The site on this bacterial DUF2203 domain-containing protein poses a problem of mixed chemistry. Its helices present nonpolar side chains among glutamines and charged residues, while the neighbouring strand offers backbone groups, an arginine and an aspartate. A binder, here a nanobody, has to cover the greasy surface without leaving buried polar groups short of partners. All structures and binding outcomes described here are computed predictions, not measurements.

Target sequence: MPEKFYSVEEANTLVPKLKPLLERIRATQEALARDKTVAAVREKASHNGGGLPARHLSELQRTVERDMRQLQEWGIVLRDPSIGLIDFLHQREGETVFLCWKLGESRVEWWHPVDTGIAGRQHL

Starting nanobody: QLQLQESGPGLVKPSETLSLTCTVSGGSISFLLFIWSWIRQPPGKGLEWIGHIILFQPTYYNPSLKNRVTISVDTSKNQFSLKLSSVTAADTAVYYCARSKGIGGRYDSRGQGTLVTVSS

Folding the sequences together gives this model.
């Protein structure tokens, strides 16, 4: 499990790939949280329009597993799937900190100490 | 619907390890996008977050408890567990397991809670 440290520039090169990945994660979380989707699959099986059979639910989960593993391989920490909040390890003035980014932000422009969260973030 | 139930000993001796299990029914802990948390409420105080897990991500703990807490998941049993080591009377509380969609959001499901008393 290698730790990957990012410069600001390196983190920003991943933003175009991270945006669609995190949008998918957020959308899937919303779909999974709706009891109607889960209830329809359990009730059965068969033929709810738009296909919420057990196979479709499994496909959503498998896609998310792949997305989560991609984040893991990049060494990127998913903090909050509902807003696509992520952290990158970064060295700043001799200290390990997090660069952070979330859906809606155009670039990586913020950092915070490892023991705080987004609430403690400061502009780069 | 989704239900969470805490189980474990209600009495723990000082210096020992508090161990609780949350059993999830009506849903799957393997749904990767949810945050599964342990929280507690000491007598006469507000809720205190202990820690949480999102599968395939690092486990996060309250810094004040970090060196004493472990949260683990057993997806085959649809359970997640709390171990809190070296307990003192200050760890007496009602313990809850809970699910949420985001760190700053409300818990969308929470167990009924179980009282754990630390006493000799």
């Amino acid at each position: 499990m290698p730790e990957k440290f990012y410069s600001v520039e390196e983190a920003n090169t991943l933003v175009p790939k991270l945006k669609p990945l995190l949008e998918r994660i957020r959308a899937t979380q919303e779909a999974l949280a709706r009891d109607k989707t889960v209830a329809a699959v359990r009730e059965k099986a068969s033929h709810n329009g738009g296909g919420l059979p057990a196979r479709h639910l499994s496909e959503l989960q498998r896609t998310v597993e792949r997305d989560m593993r991609q984040l893991q391989e990049w060494g990127i920490v998913l903090r909050d799937p509902s807003i696509g909040l992520i952290d990158f390890l970064h060295q700043r003035e001799g200290e390990t900190v997090f660069l952070c980014w979330k859906l809606g932000e155009s670039r990586v422009e913020w950092w915070h100490p490892v023991d705080t969260g987004i609430a403690g973030r400061q502009h780069l | 619907q989704l239900q969470l139930q805490e189980s474990g000993p209600g009495l723990v001796k000082p210096s020992e390890t508090l161990s609780l299990t949350c059993t999830v029914s009506g849903g799957s802990i393997s749904f990767l996008l949810f945050i599964w948390s342990w929280i507690r409420q000491p007598p006469g105080k507000g809720l205190e977050w202990i820690g949480h897990i999102i599968l395939f991500q690092p486990t996060y703990y309250n810094p004040s408890l970090k060196n004493r807490v472990t949260i683990s998941v057993d997806t085959s049993k649809n359970q997640f567990s709390l171990k809190l080591s070296s307990v003192t009377a200050a760890d007496t509380a009602v313990y809850y397991c809970a699910r949420s969609k985001g760190i700053g959001g409300r818990y969308d499901s929470r167990g009924q809670g179980t009282l754990v008393t630390v006493s000799s």

Residues are numbered sequentially along each chain, not by an antibody scheme. In the starting model, the binding loop CDR1 lays Phe31, Leu32, Leu33 and Phe34 against the target's helices. CDR2 reaches the strand with Gln57, Pro58 and Tyr60, while in CDR3, Lys101 meets target Gln29 and Ile103 meets target Arg79 and Asp80. This design is the first lead.

Round 1 puts valine in place of Ser30 and threonine in place of Phe31, and the modelled interface deteriorates sharply. In the lead, Phe31 rests on target Gln61, which Ser30 only grazes. The variant cannot be placed reliably on the target. Losing the broad aromatic face may matter, but the two replacements cannot be judged separately.

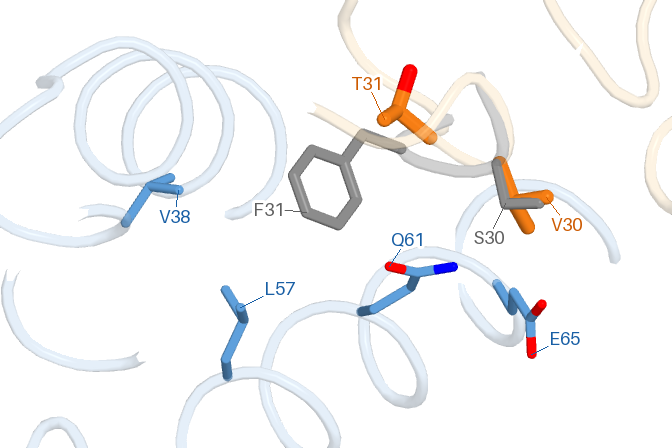
Binder Val30 and Thr31 overlaid on the lead's pose near target Gln61 and Glu65, with old side chains gray, new ones orange and target residues blue. Each close-up shows one of several predicted models, with close polar atoms joined by dashes; the discussion ignores those that don't recur across predictions.

Round 2, with tyrosine in place of Phe34 and asparagine in place of Lys101, is predicted to diminish binding. Tyr34 trades packing on target Leu32 and Ala33 for a hydrogen bond to target Arg42. Asn101 keeps the backbone hydrogen bond to target Gln29 but no longer packs against it. Binder Phe56 also loses its backbone bond to target Gln72 and settles against Glu65 and Arg69. The new contacts apparently do not repay those lost.

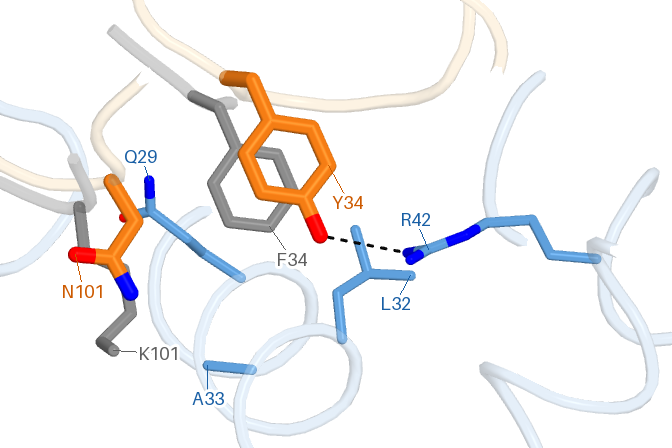
Binder Tyr34 and Asn101 with target Gln29, Leu32, Ala33 and Arg42.

Round 3 introduces serine in place of Gly27, histidine in place of Lys101 and isoleucine in place of Gly102. The predicted effect is strongly negative, and no dependable pose emerges. Gly27 has no steady contact to lose, but Gly102 lies close to target Asp80 and Ser82, where a branched side chain could crowd the loop. Losing the lysine's packing may also contribute.

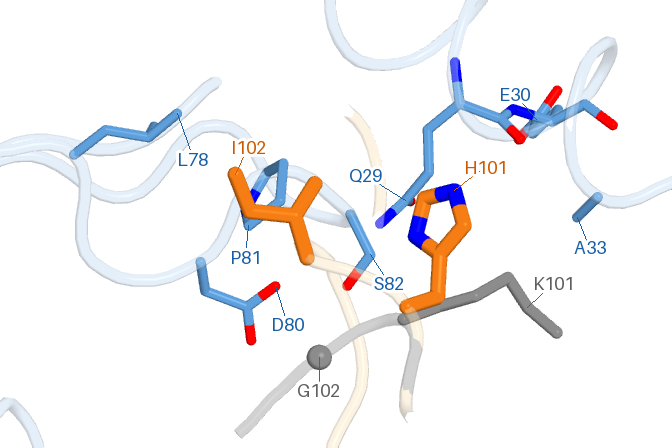
Binder His101 and Ile102 overlaid on the lead's pose near target Gln29, Asp80 and Ser82.

In round 4, the nanobody has lysine in place of Leu33, asparagine in place of Gly102 and valine in place of Ile103, and is predicted to bind far more weakly. Leu33 nestles among target Ile25, Thr28, Gln29, Val64 and Pro81, and burying a charge in that largely nonpolar patch is probably costly. With the variant's position uncertain, the two CDR3 replacements near target Asp80 remain suspects too.

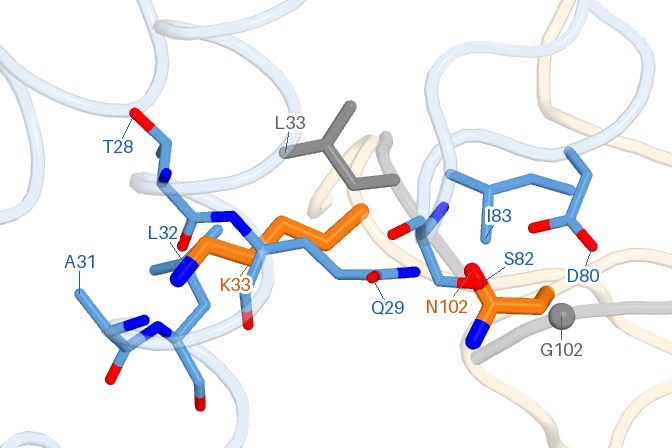
Binder Lys33 and Asn102 overlaid on the lead's pose near target Thr28, Gln29 and Asp80.

Round 5 tests histidine in place of Lys101 alone, and the modelled interface deteriorates severely. The lysine lies along target Gln29 and makes a backbone hydrogen bond to it, whereas the variant finds no convincing pose. A long, flexible chain seems to fit here better than a short, rigid ring. This replacement could by itself account for round 3.

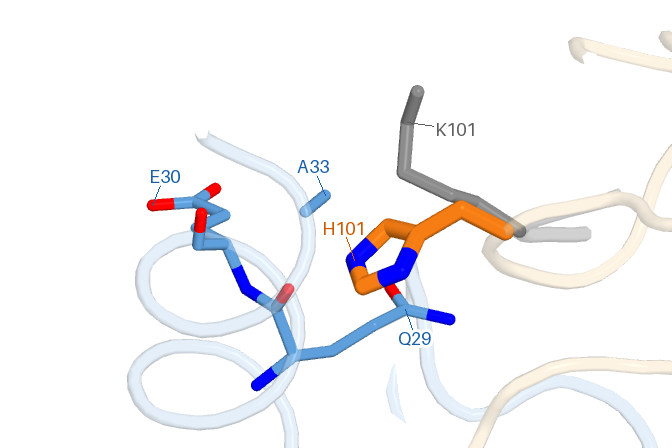
Binder His101 overlaid on the lead's pose near target Gln29, Glu30 and Ala33.

Round 6 puts leucine in place of Ile54 and threonine in place of Ile103, and the modelled interface improves. Ile54 only brushes the target, but Leu54, branching farther from the backbone, packs against target Leu78 and Pro81. Thr103 gives up the isoleucine's contact with target Arg79, keeps the backbone bond to Asp80, and adds packing and a further hydrogen bond there. A hydroxyl is a natural partner for a carboxylate, though either replacement could carry the gain. Binder Gln57 loses contact with target Met68. Both replacements enter the current lead.

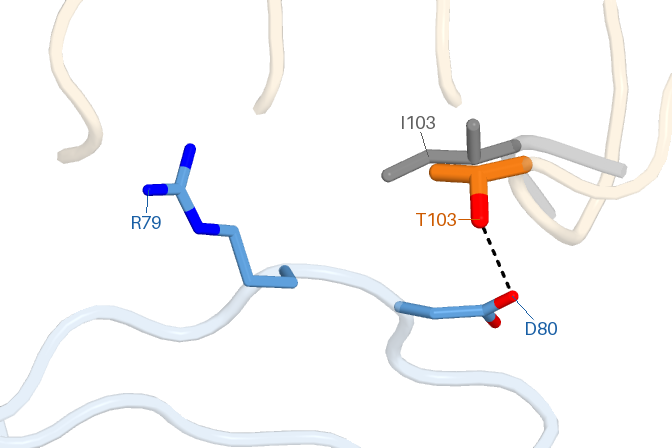
Threonine in place of binder Ile103, with target Arg79 and Asp80.

Round 7 brings methionine in place of both Gln57 and Lys101, with a strongly negative predicted effect. In the lead, Gln57 hydrogen-bonds to the backbone of target Leu78, which a methionine side chain cannot do in the same way. The nanobody adopts a different pose, with Met57 on target Pro53, Leu57 and Gln61, and Met101 leaving target Gln29 for Met68 and Leu71. The original polar contacts may help set its orientation.

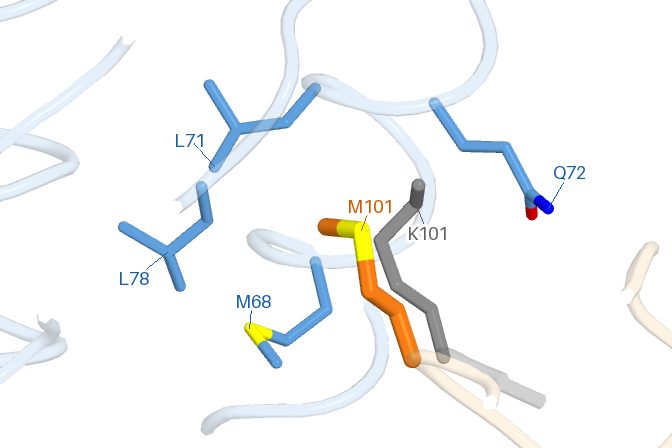
Methionine in place of binder Lys101, with the old binder laid onto the variant's pose near target Met68 and Leu71.

Round 8, with glutamate in place of Ile35 and alanine in place of Phe56, is predicted to diminish binding greatly. No trustworthy pose results. Alanine is probably too small to cover target Met68 as Phe56 does. Ile35 only skims target Arg79 and Pro81, but a charge there could be poorly solvated or disturb the nanobody itself.

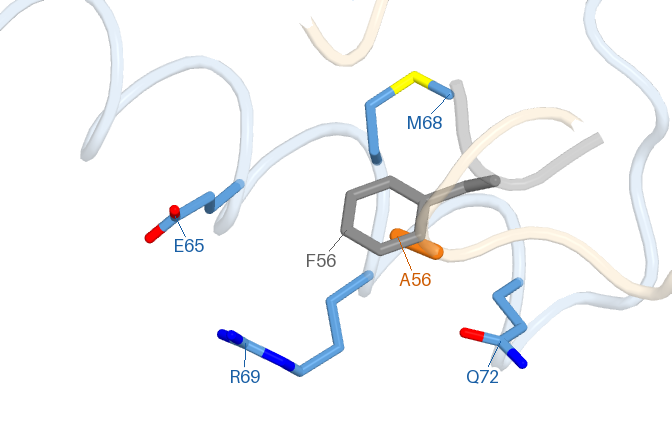
Alanine in place of binder Phe56, with target Glu65, Met68, Arg69 and Gln72.

Round 9 combines proline in place of Ser30, leucine in place of Gly102 and serine in place of Thr103. The modelled interface deteriorates drastically, leaving no reliable contacts to inspect. Ser30 has no steady partner, but proline could restrict CDR1. Leucine adds bulk near target Asp80 and Ser82, which might disrupt the neighbouring bonds from position 103 to Asp80.

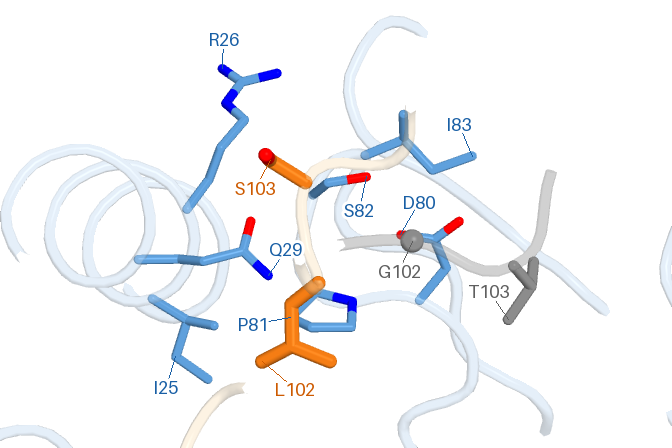
Binder Leu102 and Ser103 overlaid on the lead's pose near target Asp80, Pro81 and Ser82.

Round 10 tests leucine in place of Phe56 alone, which is predicted to boost binding. Both side chains lean on target Met68, and binder Leu32 now reaches that methionine too. A smaller, aliphatic group may let the two loops close around it more snugly. Leu56 is carried forward.

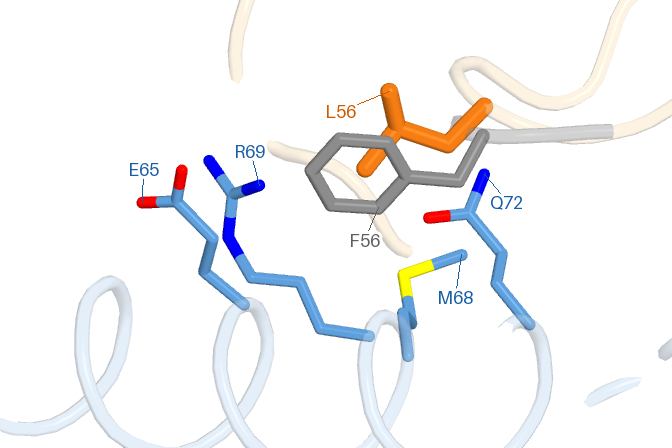
Leucine in place of binder Phe56, with target Glu65, Met68, Arg69 and Gln72.

In round 11, the nanobody has leucine in place of Phe31, valine in place of Leu33 and arginine in place of Lys101, and is predicted to bind more tightly. Leu31 sits against target Gln61, which Phe31 by now hardly reaches. Val33 lets go of target Ile25 and Thr28 but keeps Gln29 and Val64. Arg101 preserves the lysine's contacts with target Gln29 and extends to Ala33, consistent with a preference for length. Elsewhere, binder Ile35 gains target Pro81, while binder Leu32 loses Met68. The credit cannot be divided, and all three replacements join the current lead.

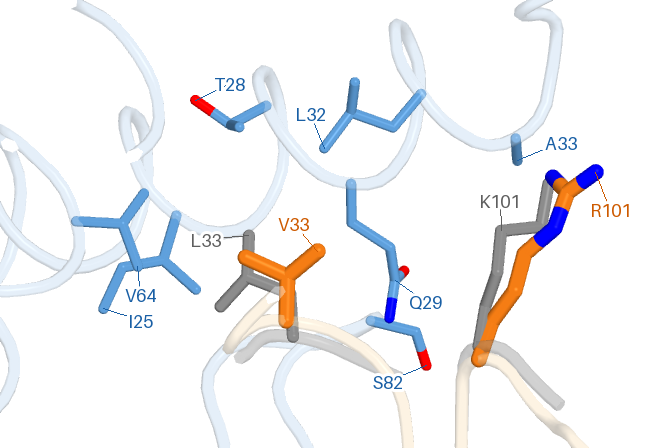
Binder Val33 and Arg101 with target Ile25, Thr28, Gln29, Ala33 and Val64.

Round 12 puts valine in place of binder Leu32, and predicted binding is essentially unchanged. Valine keeps the contacts with target Val64 and Glu65 and adds Met68, so an extra contact need not bring a benefit. Either aliphatic residue seems to serve, and the current lead keeps leucine.

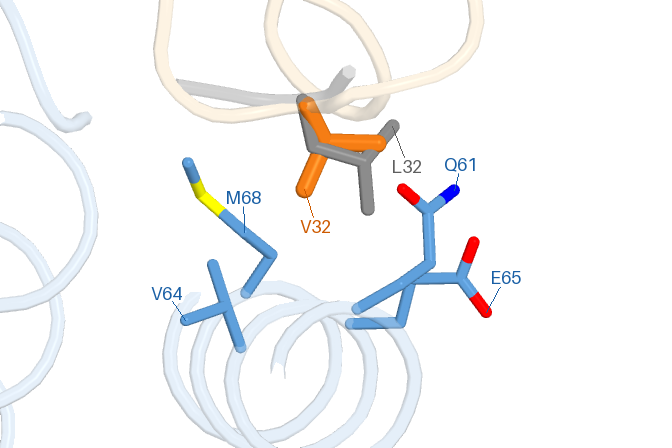
Valine in place of binder Leu32, with target Gln61, Val64, Glu65 and Met68.

Round 13 introduces isoleucine in place of Phe34 and threonine in place of Gln57. The predicted effect is large and negative, with no well-defined pose. In the lead, Phe34 spans target Gln29, Leu32 and Ala33, while Gln57 touches target Met68 and Leu78 and bonds to the latter's backbone. Threonine is polar but may be too short for that bond, and isoleucine may cover less of the helix.

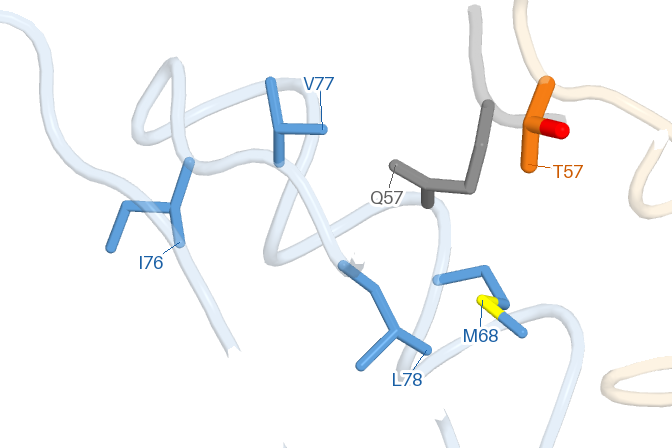
Binder Thr57 overlaid on the lead's pose near target Met68, Val77 and Leu78.

Round 14, with valine in place of both Leu56 and Thr103, gives a variant predicted to bind much more weakly. Its placement is uncertain. Valine resembles threonine in shape but has no hydroxyl to offer target Asp80, and at position 56 it may fall short of target Met68. The starting design docks with nonpolar Ile103, so the missing hydroxyl is unlikely to be the whole explanation.

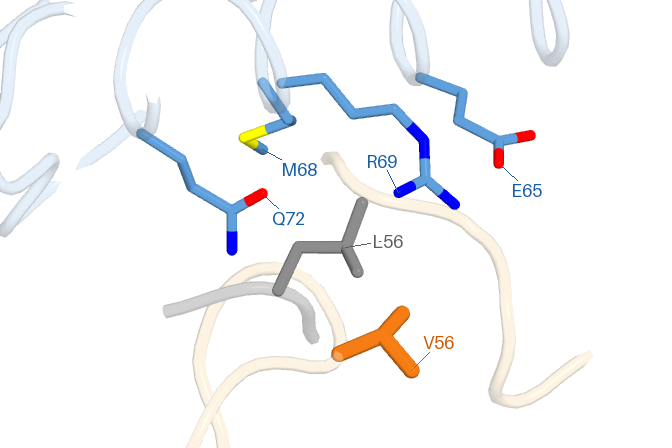
Binder Val56 overlaid on the lead's pose near target Met68 and Gln72.

Round 15 puts serine in place of both Leu56 and Thr103, and the modelled interface deteriorates. Ser103 reproduces the threonine's contacts with target Asp80. Ser56 retains the backbone bond that Leu56 makes to target Gln72 but loses the packing on Met68. That points to position 56 as the likelier cause, although neither replacement is tested alone.

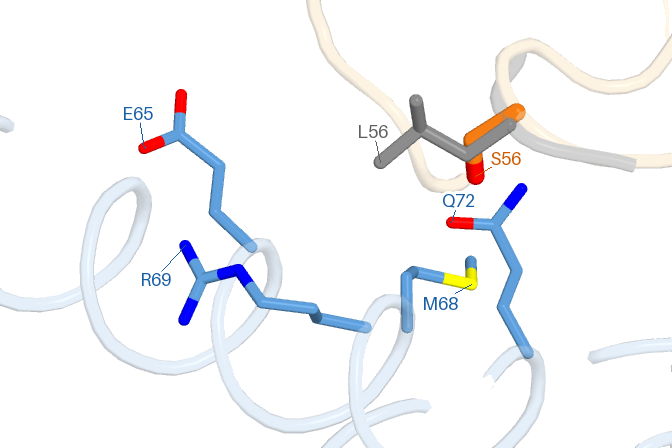
Serine in place of binder Leu56, with target Glu65, Met68, Arg69 and Gln72.

Round 16 pairs methionine in place of Phe34 with histidine in place of Arg101, and is predicted to diminish binding. Met34 still covers target Gln29, Leu32 and Ala33, and His101 keeps the arginine's contacts with Gln29 and Ala33, so the contacts do not explain the decline. Unlike in round 5, histidine is compatible with the pose in this setting.

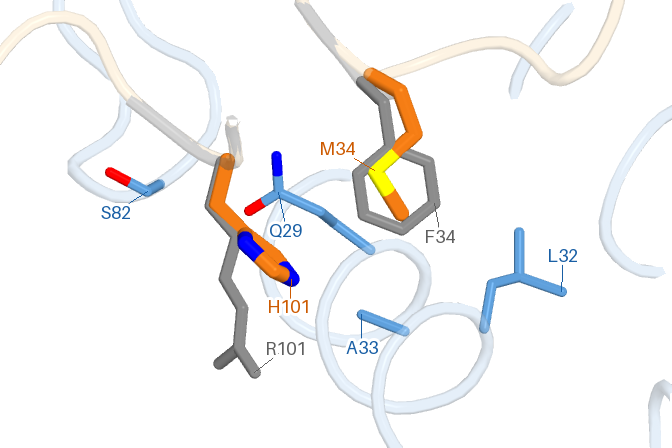
Binder Met34 and His101 with target Gln29, Leu32, Ala33 and Ser82.

The best design overall is the lead from round 11, carrying Leu31, Val33, Leu54, Leu56, Arg101 and Thr103. Its interface is modelled with confidence, and it is predicted to bind far more tightly than the starting nanobody.

Final sequence: QLQLQESGPGLVKPSETLSLTCTVSGGSISLLVFIWSWIRQPPGKGLEWIGHILLLQPTYYNPSLKNRVTISVDTSKNQFSLKLSSVTAADTAVYYCARSRGTGGRYDSRGQGTLVTVSS

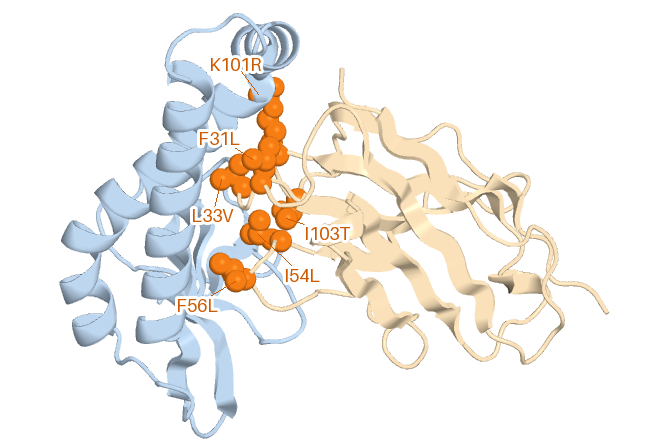
The whole final complex, with the target pale blue, the binder pale orange and side chains that differ from the start as orange spheres.

Against this target, the predictions favor nonpolar cover for the helices. In CDR1, that means aliphatic residues at positions 31 to 33, facing target Gln61, Val64, Glu65 and Gln29, and phenylalanine at 34 over target Leu32 and Ala33. Binder Ile35, Leu54 and Leu56 extend the cover across target Pro81, Leu78 and Met68, with leucine preferred to phenylalanine at 56.

They also favor well-placed polar partners: glutamine at 57 for the backbone of target Leu78, a small hydroxyl-bearing residue such as threonine at 103 for target Asp80, and a long arginine or lysine at 101 along target Gln29. Binder Pro58 and Tyr60 rest on target Val77 and Arg79 but are never varied.

The predictions argue most directly against histidine at 101. Less certainly, because these replacements come only in combinations, they disfavor charge at 33 or 35, small residues at 56, giving up Phe34 or Gln57, and bulk in place of Gly102.